Mutational analysis of a minibinder against a DinB family protein

The target was a DinB family protein from the FCB group, or possibly one domain of it.

Target sequence: MTASTVGSDFQYLFDRDLGRLAEELEAYPDDAEIWRVAGSIKNSAGTLALHMVGNLMHFVGAVLGETGYVRDREAEFGDRDVPRAELLRRIGECRAVLADVLPALSDTAFREDFPGKLPAQLEGATTHRFLLHLSGHFTWHLGQVDYHRRLLVEG

Starting binder sequence: SLSGFSFDDEIMKRLIDLMSSFEDISDKSYDLYQEAKKRYKSGGSGSSKDDKKLLEKLIKELEKEIKYMSDDEQERAKKALKELKEVVKKR

Predicted complex (target, then binder):
Amino acid sequence: MTASTVGSDFQYLFDRDLGRLAEELEAYPDDAEIWRVAGSIKNSAGTLALHMVGNLMHFVGAVLGETGYVRDREAEFGDRDVPRAELLRRIGECRAVLADVLPALSDTAFREDFPGKLPAQLEGATTHRFLLHLSGHFTWHLGQVDYHRRLLVEG
Amino acid sequence: SLSGFSFDDEIMKRLIDLMSSFEDISDKSYDLYQEAKKRYKSGGSGSSKDDKKLLEKLIKELEKEIKYMSDDEQERAKKALKELKEVVKKR
């Protein structure tokens, strides 16, 4: 019986989705469009990208991989007009961190409790369950980025 | 209410709903929440006044953190916060 490495499976999925985020950002006609807001939406695609990257750099990088990354949620939601090239660089950095951390964890580590703070409804969750949550969280925001681009750029 | 404040089932339900809208919280908010859970399990600290102050302190810290959340998270958190505050007022 052959078992798959859980860490490699999560790394594959997050890497795919980070690549999709990069593709979304590259599809904007210019950097300023990434930062537009309209109607009741206060989170531009730029804000969402900073948040999505900060989330994974914290929970996977800092908590699971002990990388020393210090999350700055104020900057995630307050920074404006970060150039597209810098957003893409940070996405690449995140992909590298995930590629380093996730495959190195043992399958047993995924069955143990997540070693950091969790939202209340996920308290006591295994690392495996929490990473499923993070995947859903990432794809939720990726969908928001896609619709931000379609509504503001393509009409 | 005719009785002093306590971390009863309704308060804890509303607090858990609020906490569930946060993907990440400060260490201070986390510690305050863990203490609130401990008091709920033990039936309180022995001081209704101190238990209420603990909850008020947690609420104050979470209010600072709401603005550093995505639009959809803020919407859920603000609704849950309003509901918790209404229940606390009735105490």

All structures and outcomes were computed rather than measured, so each statement about binding is a prediction drawn from a modeled interface.

Design 1 introduced Y30H and D72H into the binder. Tyr30, in helix 2, had packed against target Lys117, while Asp72, in helix 4, had hydrogen-bonded to target Trp140 and Gln144. Predicted binding was weaker. His30 still met Lys117, but His72 kept only Trp140, and binder Ser20 lost target Gln121. The larger histidine may have fitted less well between the aspartate's partners.

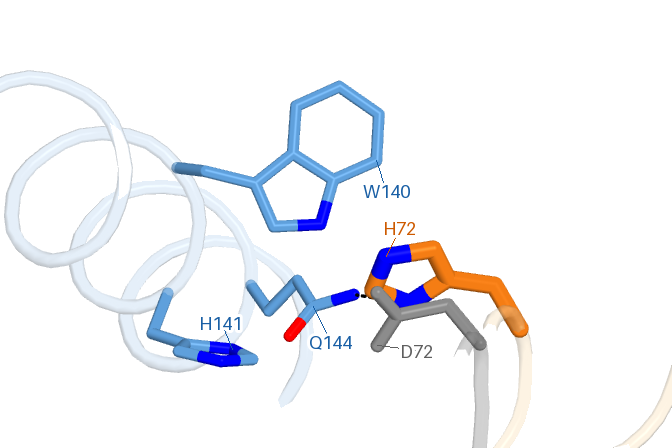
D72H beside target Trp140, His141 and Gln144, with the old side chain gray, the new one orange and target residues blue. In every panel, a dashed line is a polar contact in that particular model; only those that persist from model to model count as bonds in the text.

Design 2 combined the loop mutations E23Y and D24W. Glu23 had hydrogen-bonded to target His133 and packed on His137; Asp24 had rested on target Phe59 and formed a salt bridge with Arg71. The pair was predicted to diminish binding sharply. No reliable pose emerged, leaving added bulk and lost negative charge as possible causes.

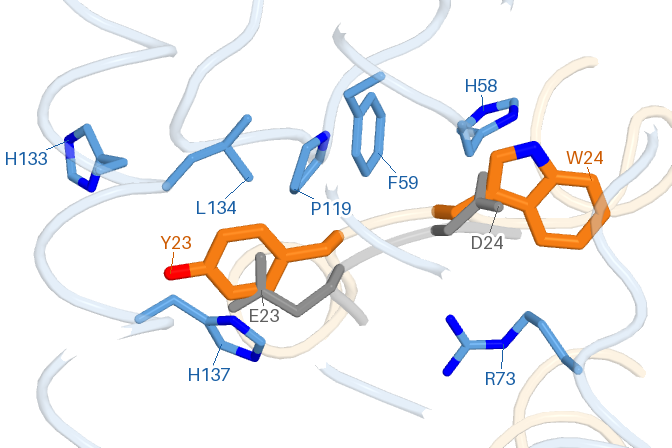
E23Y and D24W near target Phe59, Arg73, His133 and His137.

Design 3 carried E23D alone, shortening the acid that reached target His133 and His137. Predicted binding was essentially unchanged. Asp23 hydrogen-bonded to His137 instead of His133, and the backbone of binder Ser20 gained a bond to target Gln121, so the shorter acid appeared to be an adequate substitute.

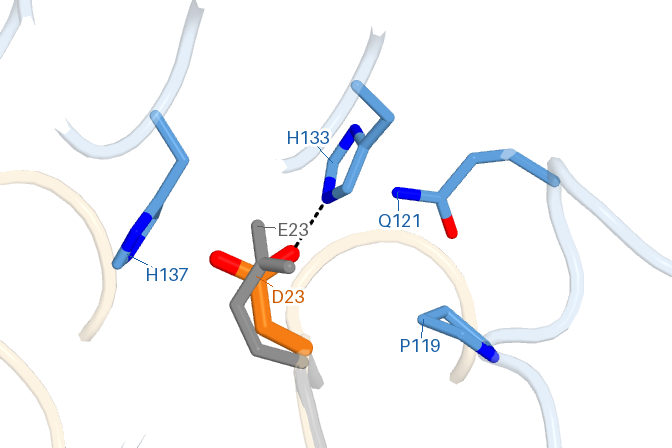
E23D near target His133 and His137.

Design 4 paired Y30S with M69P. Tyr30 had lain against target Lys117, and the loop residue Met69 had grazed target Arg73 and Phe77. This design was predicted to bind far worse. Its placement was too uncertain to interpret, although serine offers little packing surface and proline could have distorted the loop.

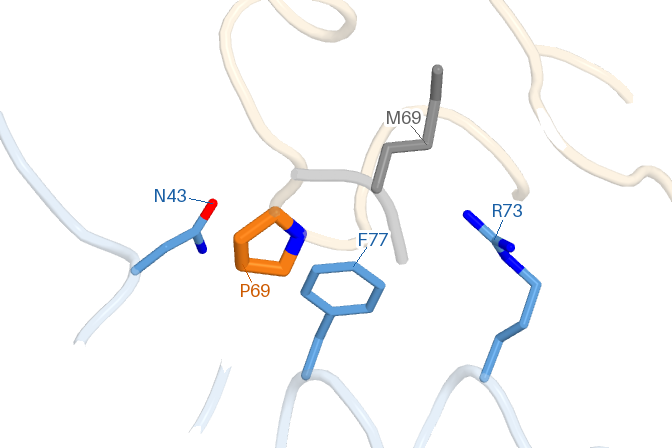
M69P, superimposed on the earlier design's pose, near target Asn43, Arg73 and Phe77.

Design 5 contained E23L and S26T, replacing the glutamate at target His133 and His137 and a loop serine that skimmed target Lys117. The mutations were predicted to weaken binding. Leu23 packed against target Phe59, Pro119, Phe130, Leu134 and His137, while Thr26 stayed peripheral and binder Asp72 no longer packed on target Trp140. The new hydrophobic contacts may not have offset the lost hydrogen bond and packing.

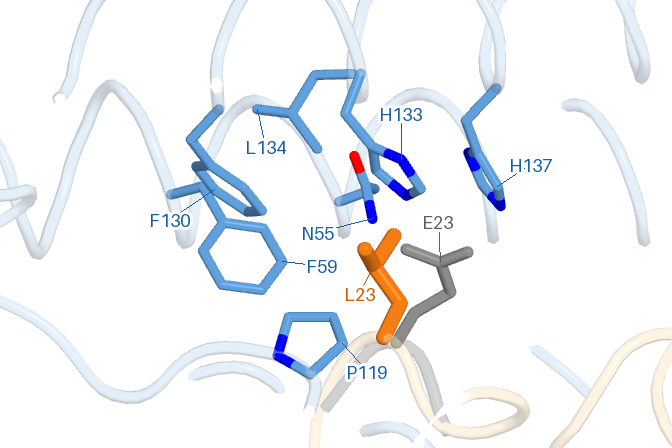
E23L among target Phe59, Pro119, Phe130, Leu134 and His137.

Design 6 joined E23D to I25P. Glu23 had contacted target His133 and His137, and the backbone of the loop residue Ile25 had hydrogen-bonded to target Lys117. Together they were predicted to boost binding, and this design became the parent sequence. Pro25 retained the backbone bond, Asp23 made only glancing contacts, and binder Asp24 gained a salt bridge to Lys117. Since E23D alone had been neutral, proline probably contributed, perhaps by stiffening the loop in a shape that presented Asp24 to the lysine.

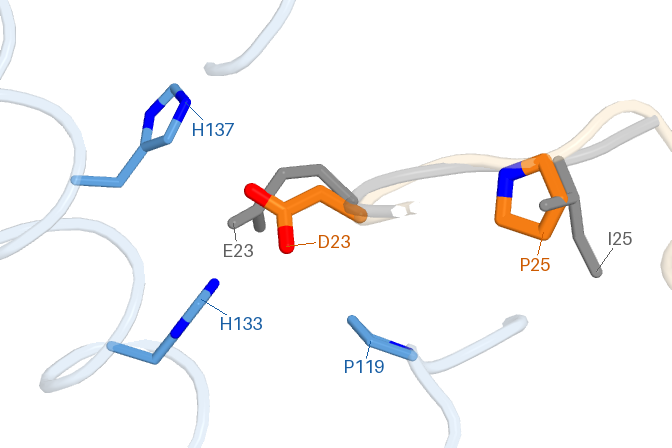
E23D and I25P near target Pro119, His133 and His137.

Design 7 introduced P25D and Y68M. Pro25 had bonded to target Lys117 through its backbone; Tyr68, in helix 3, had packed against target Arg73, Glu74 and Phe77. Predicted binding was much weaker. Met68 kept a backbone bond to Arg73 but packed only on Glu74. The bonds from binder positions 24 and 25 to Lys117 disappeared, as did Ser20's bond to target Gln121. A looser loop and the missing aromatic ring could both have mattered.

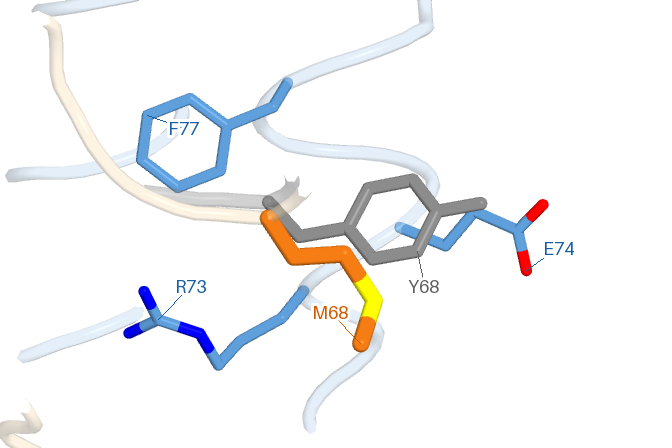
Y68M beside target Arg73, Glu74 and Phe77.

Design 8 combined D23S and K37R. Asp23 had brushed target Phe59, Pro119 and His137, and Lys37, in helix 2, had formed a salt bridge with target Glu123. The design was predicted to bind much worse. Arg37 preserved that bridge and Ser23 remained marginal, but binder Asp24 lost target Lys117. These modest changes did not fully explain so large a drop.

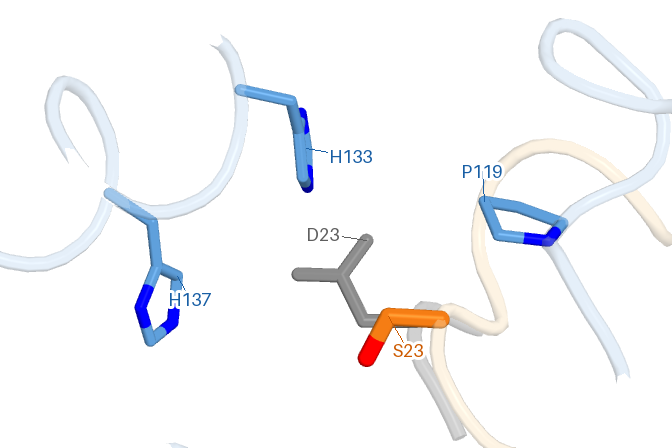
D23S near target Pro119, His133 and His137.

Design 9 carried D24H and S70H. Asp24 had formed salt bridges with target Arg71 and Lys117, whereas the loop residue Ser70 had only grazed target Asn43, Phe77 and His141. The mutations were predicted to diminish binding. His24 hydrogen-bonded to target His58 and Arg71, His70 bonded to Gln144, and Lys117 exchanged its bond to binder Pro25 for a bridge to binder Asp31. The additions may not have replaced an acid suited to this basic patch.

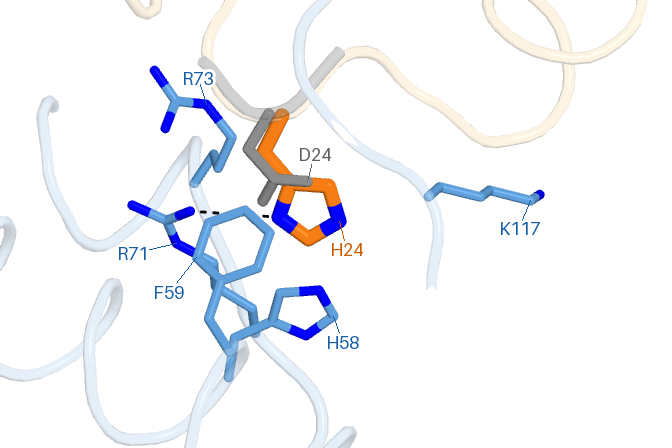
D24H among target His58, Phe59, Arg71, Arg73 and Lys117.

Design 10 paired D23G with D71L. Asp23 had made only light contacts, but Asp71, in helix 4, had hydrogen-bonded to the backbone of target Lys42 and Asn43. Predicted binding was far weaker. The binder could not be placed reliably; a leucine side chain cannot accept those hydrogen bonds, and glycine may have loosened the loop.

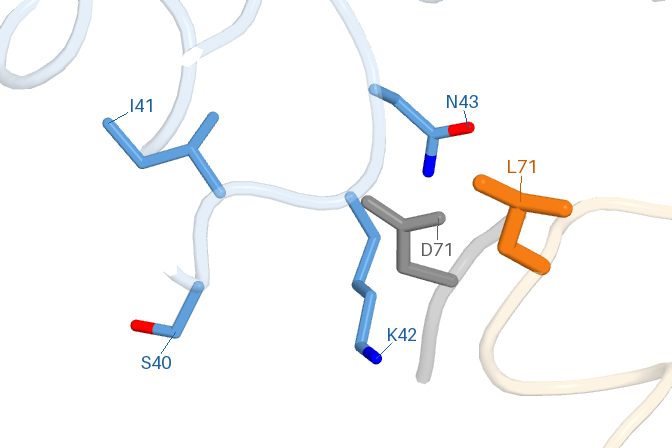
D71L beside target Ser40, Ile41, Lys42 and Asn43.

Design 11 made the single mutation D27Y in helix 2, where the aspartate had formed a salt bridge with target Lys117. It was predicted to bind about as well as the parent sequence, which was retained. Tyr27 packed on and hydrogen-bonded to target Arg73. Binder Asp24 also switched from Lys117 to Arg73, and Pro25 lost its Lys117 bond, suggesting an even trade between basic partners.

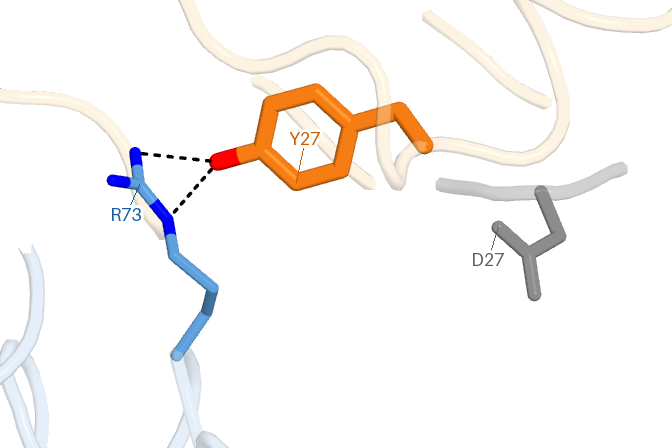
D27Y near target Arg73, with the old binder superimposed on the new pose.

Design 12 combined I16F and Y30H. Ile16, in helix 1, had scarcely reached target Ala120, and Tyr30 had packed on target Lys117. The pair was predicted to strengthen binding and was adopted as the parent sequence. Phe16 packed against Ala120 and Gln121, while His30 maintained the lysine contact. The larger ring at position 16 plausibly covered this target loop better, although neither mutation was tested alone.

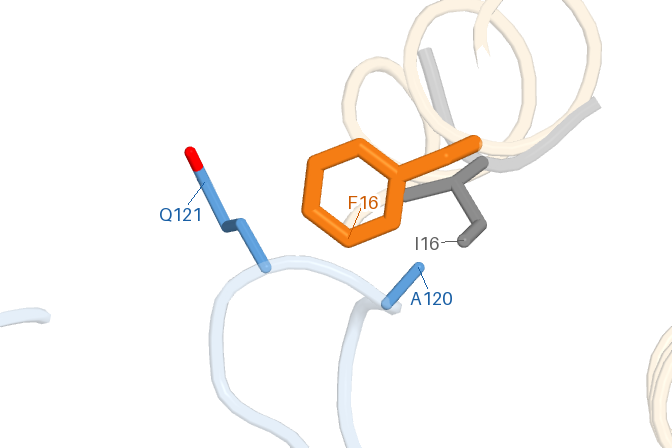
I16F beside target Ala120 and Gln121.

Design 13 introduced D23S and Y68E. In the current parent sequence, Asp23 had hydrogen-bonded to target Asn55 and formed a salt bridge with Arg73, and Tyr68 had packed on target Arg73, Glu74 and Phe77. This design was predicted to bind worse. Ser23 lost both polar interactions. Glu68 bridged to Arg73 but left Phe77 and sat near the like-charged Glu74, so repulsion and lost packing may have added to the cost.

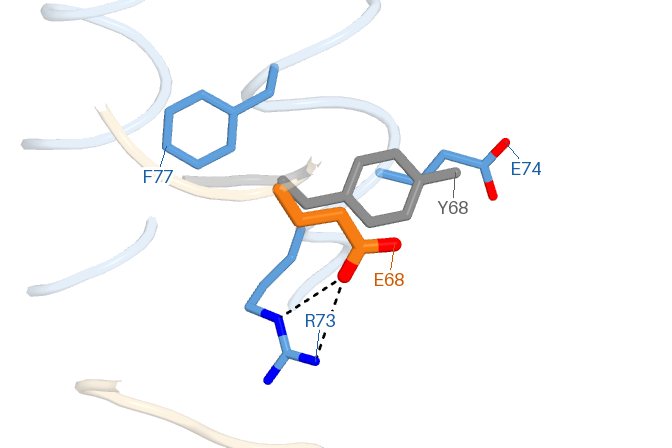
Y68E beside target Arg73, Glu74 and Phe77.

Design 14 carried only S20D, at a helix 1 position that had packed on target Gln121 and hydrogen-bonded to its backbone. Predicted binding was weaker. Asp20 kept both contacts, but binder Asp23 lost target Arg73, Asp72 lost target Gln144, and binder Lys78 approached the like-charged target Lys42. Extra charge beside an already acidic binder loop may have shifted the pose.

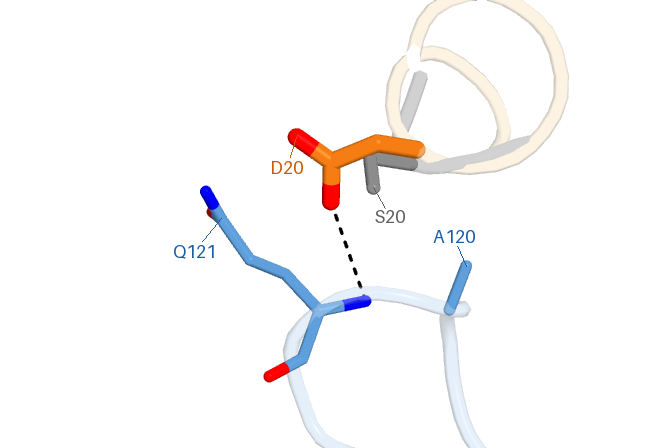
S20D beside target Ala120 and Gln121.

Design 15 made the single mutation S26F, replacing the loop serine that had skimmed target Lys117. It was predicted to boost binding and became the parent sequence. Phe26 packed on target Arg73, possibly through a cation–π interaction. Binder Asp23 moved from target Asn55 and Arg73 to Gln121, while Asp24 left Phe59 and engaged His51 and Asn55. The gain probably reflected both the ring and this loop rearrangement.

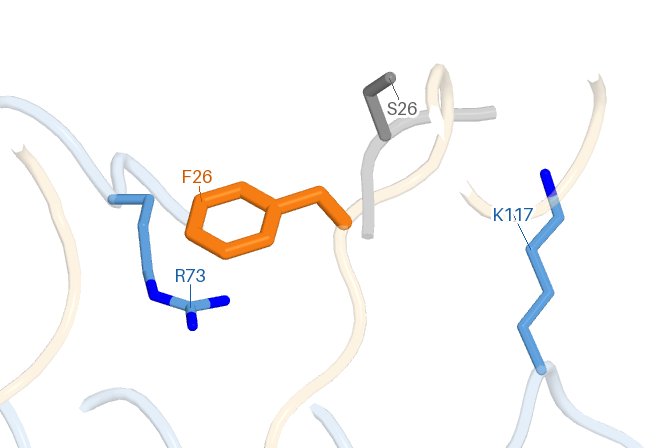
S26F near target Arg73 and Lys117.

Design 15 was the best overall, carrying I16F, E23D, I25P, S26F and Y30H. It had a confidently modeled interface and was predicted to bind far better than the starting binder.

Final binder sequence: SLSGFSFDDEIMKRLFDLMSSFDDPFDKSHDLYQEAKKRYKSGGSGSSKDDKKLLEKLIKELEKEIKYMSDDEQERAKKALKELKEVVKKR

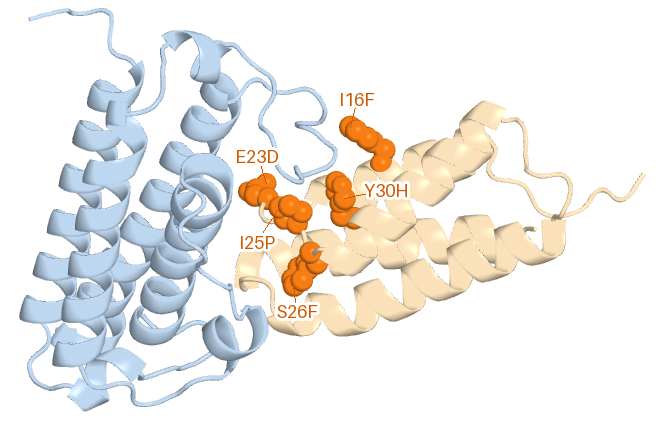
The final complex, with the target pale blue, the binder pale orange and side chains that differ from the start shown as orange spheres.

The predictions favored an acidic, probably rigid binder loop with aromatic residues nearby. Binder Asp24 paired with target Arg71 and Arg73, Pro25 packed on target Phe59, Leu118 and Pro119, and Phe26 covered Arg73. Target Lys117 was met by binder Asp27, Asp31 and His30, and target Glu123 by the positive charge of binder Lys37. The target's Ala120–Gln121 loop suited the rings of binder Phe16 and Tyr33 and the small, neutral Ser20. Elsewhere, the models favored aromatic Tyr68 against target Glu74 and Phe77, and short acids at binder positions 71 and 72, bonding to the target's Lys42–Asn43 backbone and to Trp140 and Gln144, respectively.

The clearest change to avoid was aspartate at binder position 20. Predicted binding was also weaker whenever the acid at position 23, 24, 71 or 72, the proline at 25 or the ring at 68 was removed, though each such design carried a second mutation. Extra contacts alone did not ensure stronger predicted binding, particularly when existing polar interactions were lost.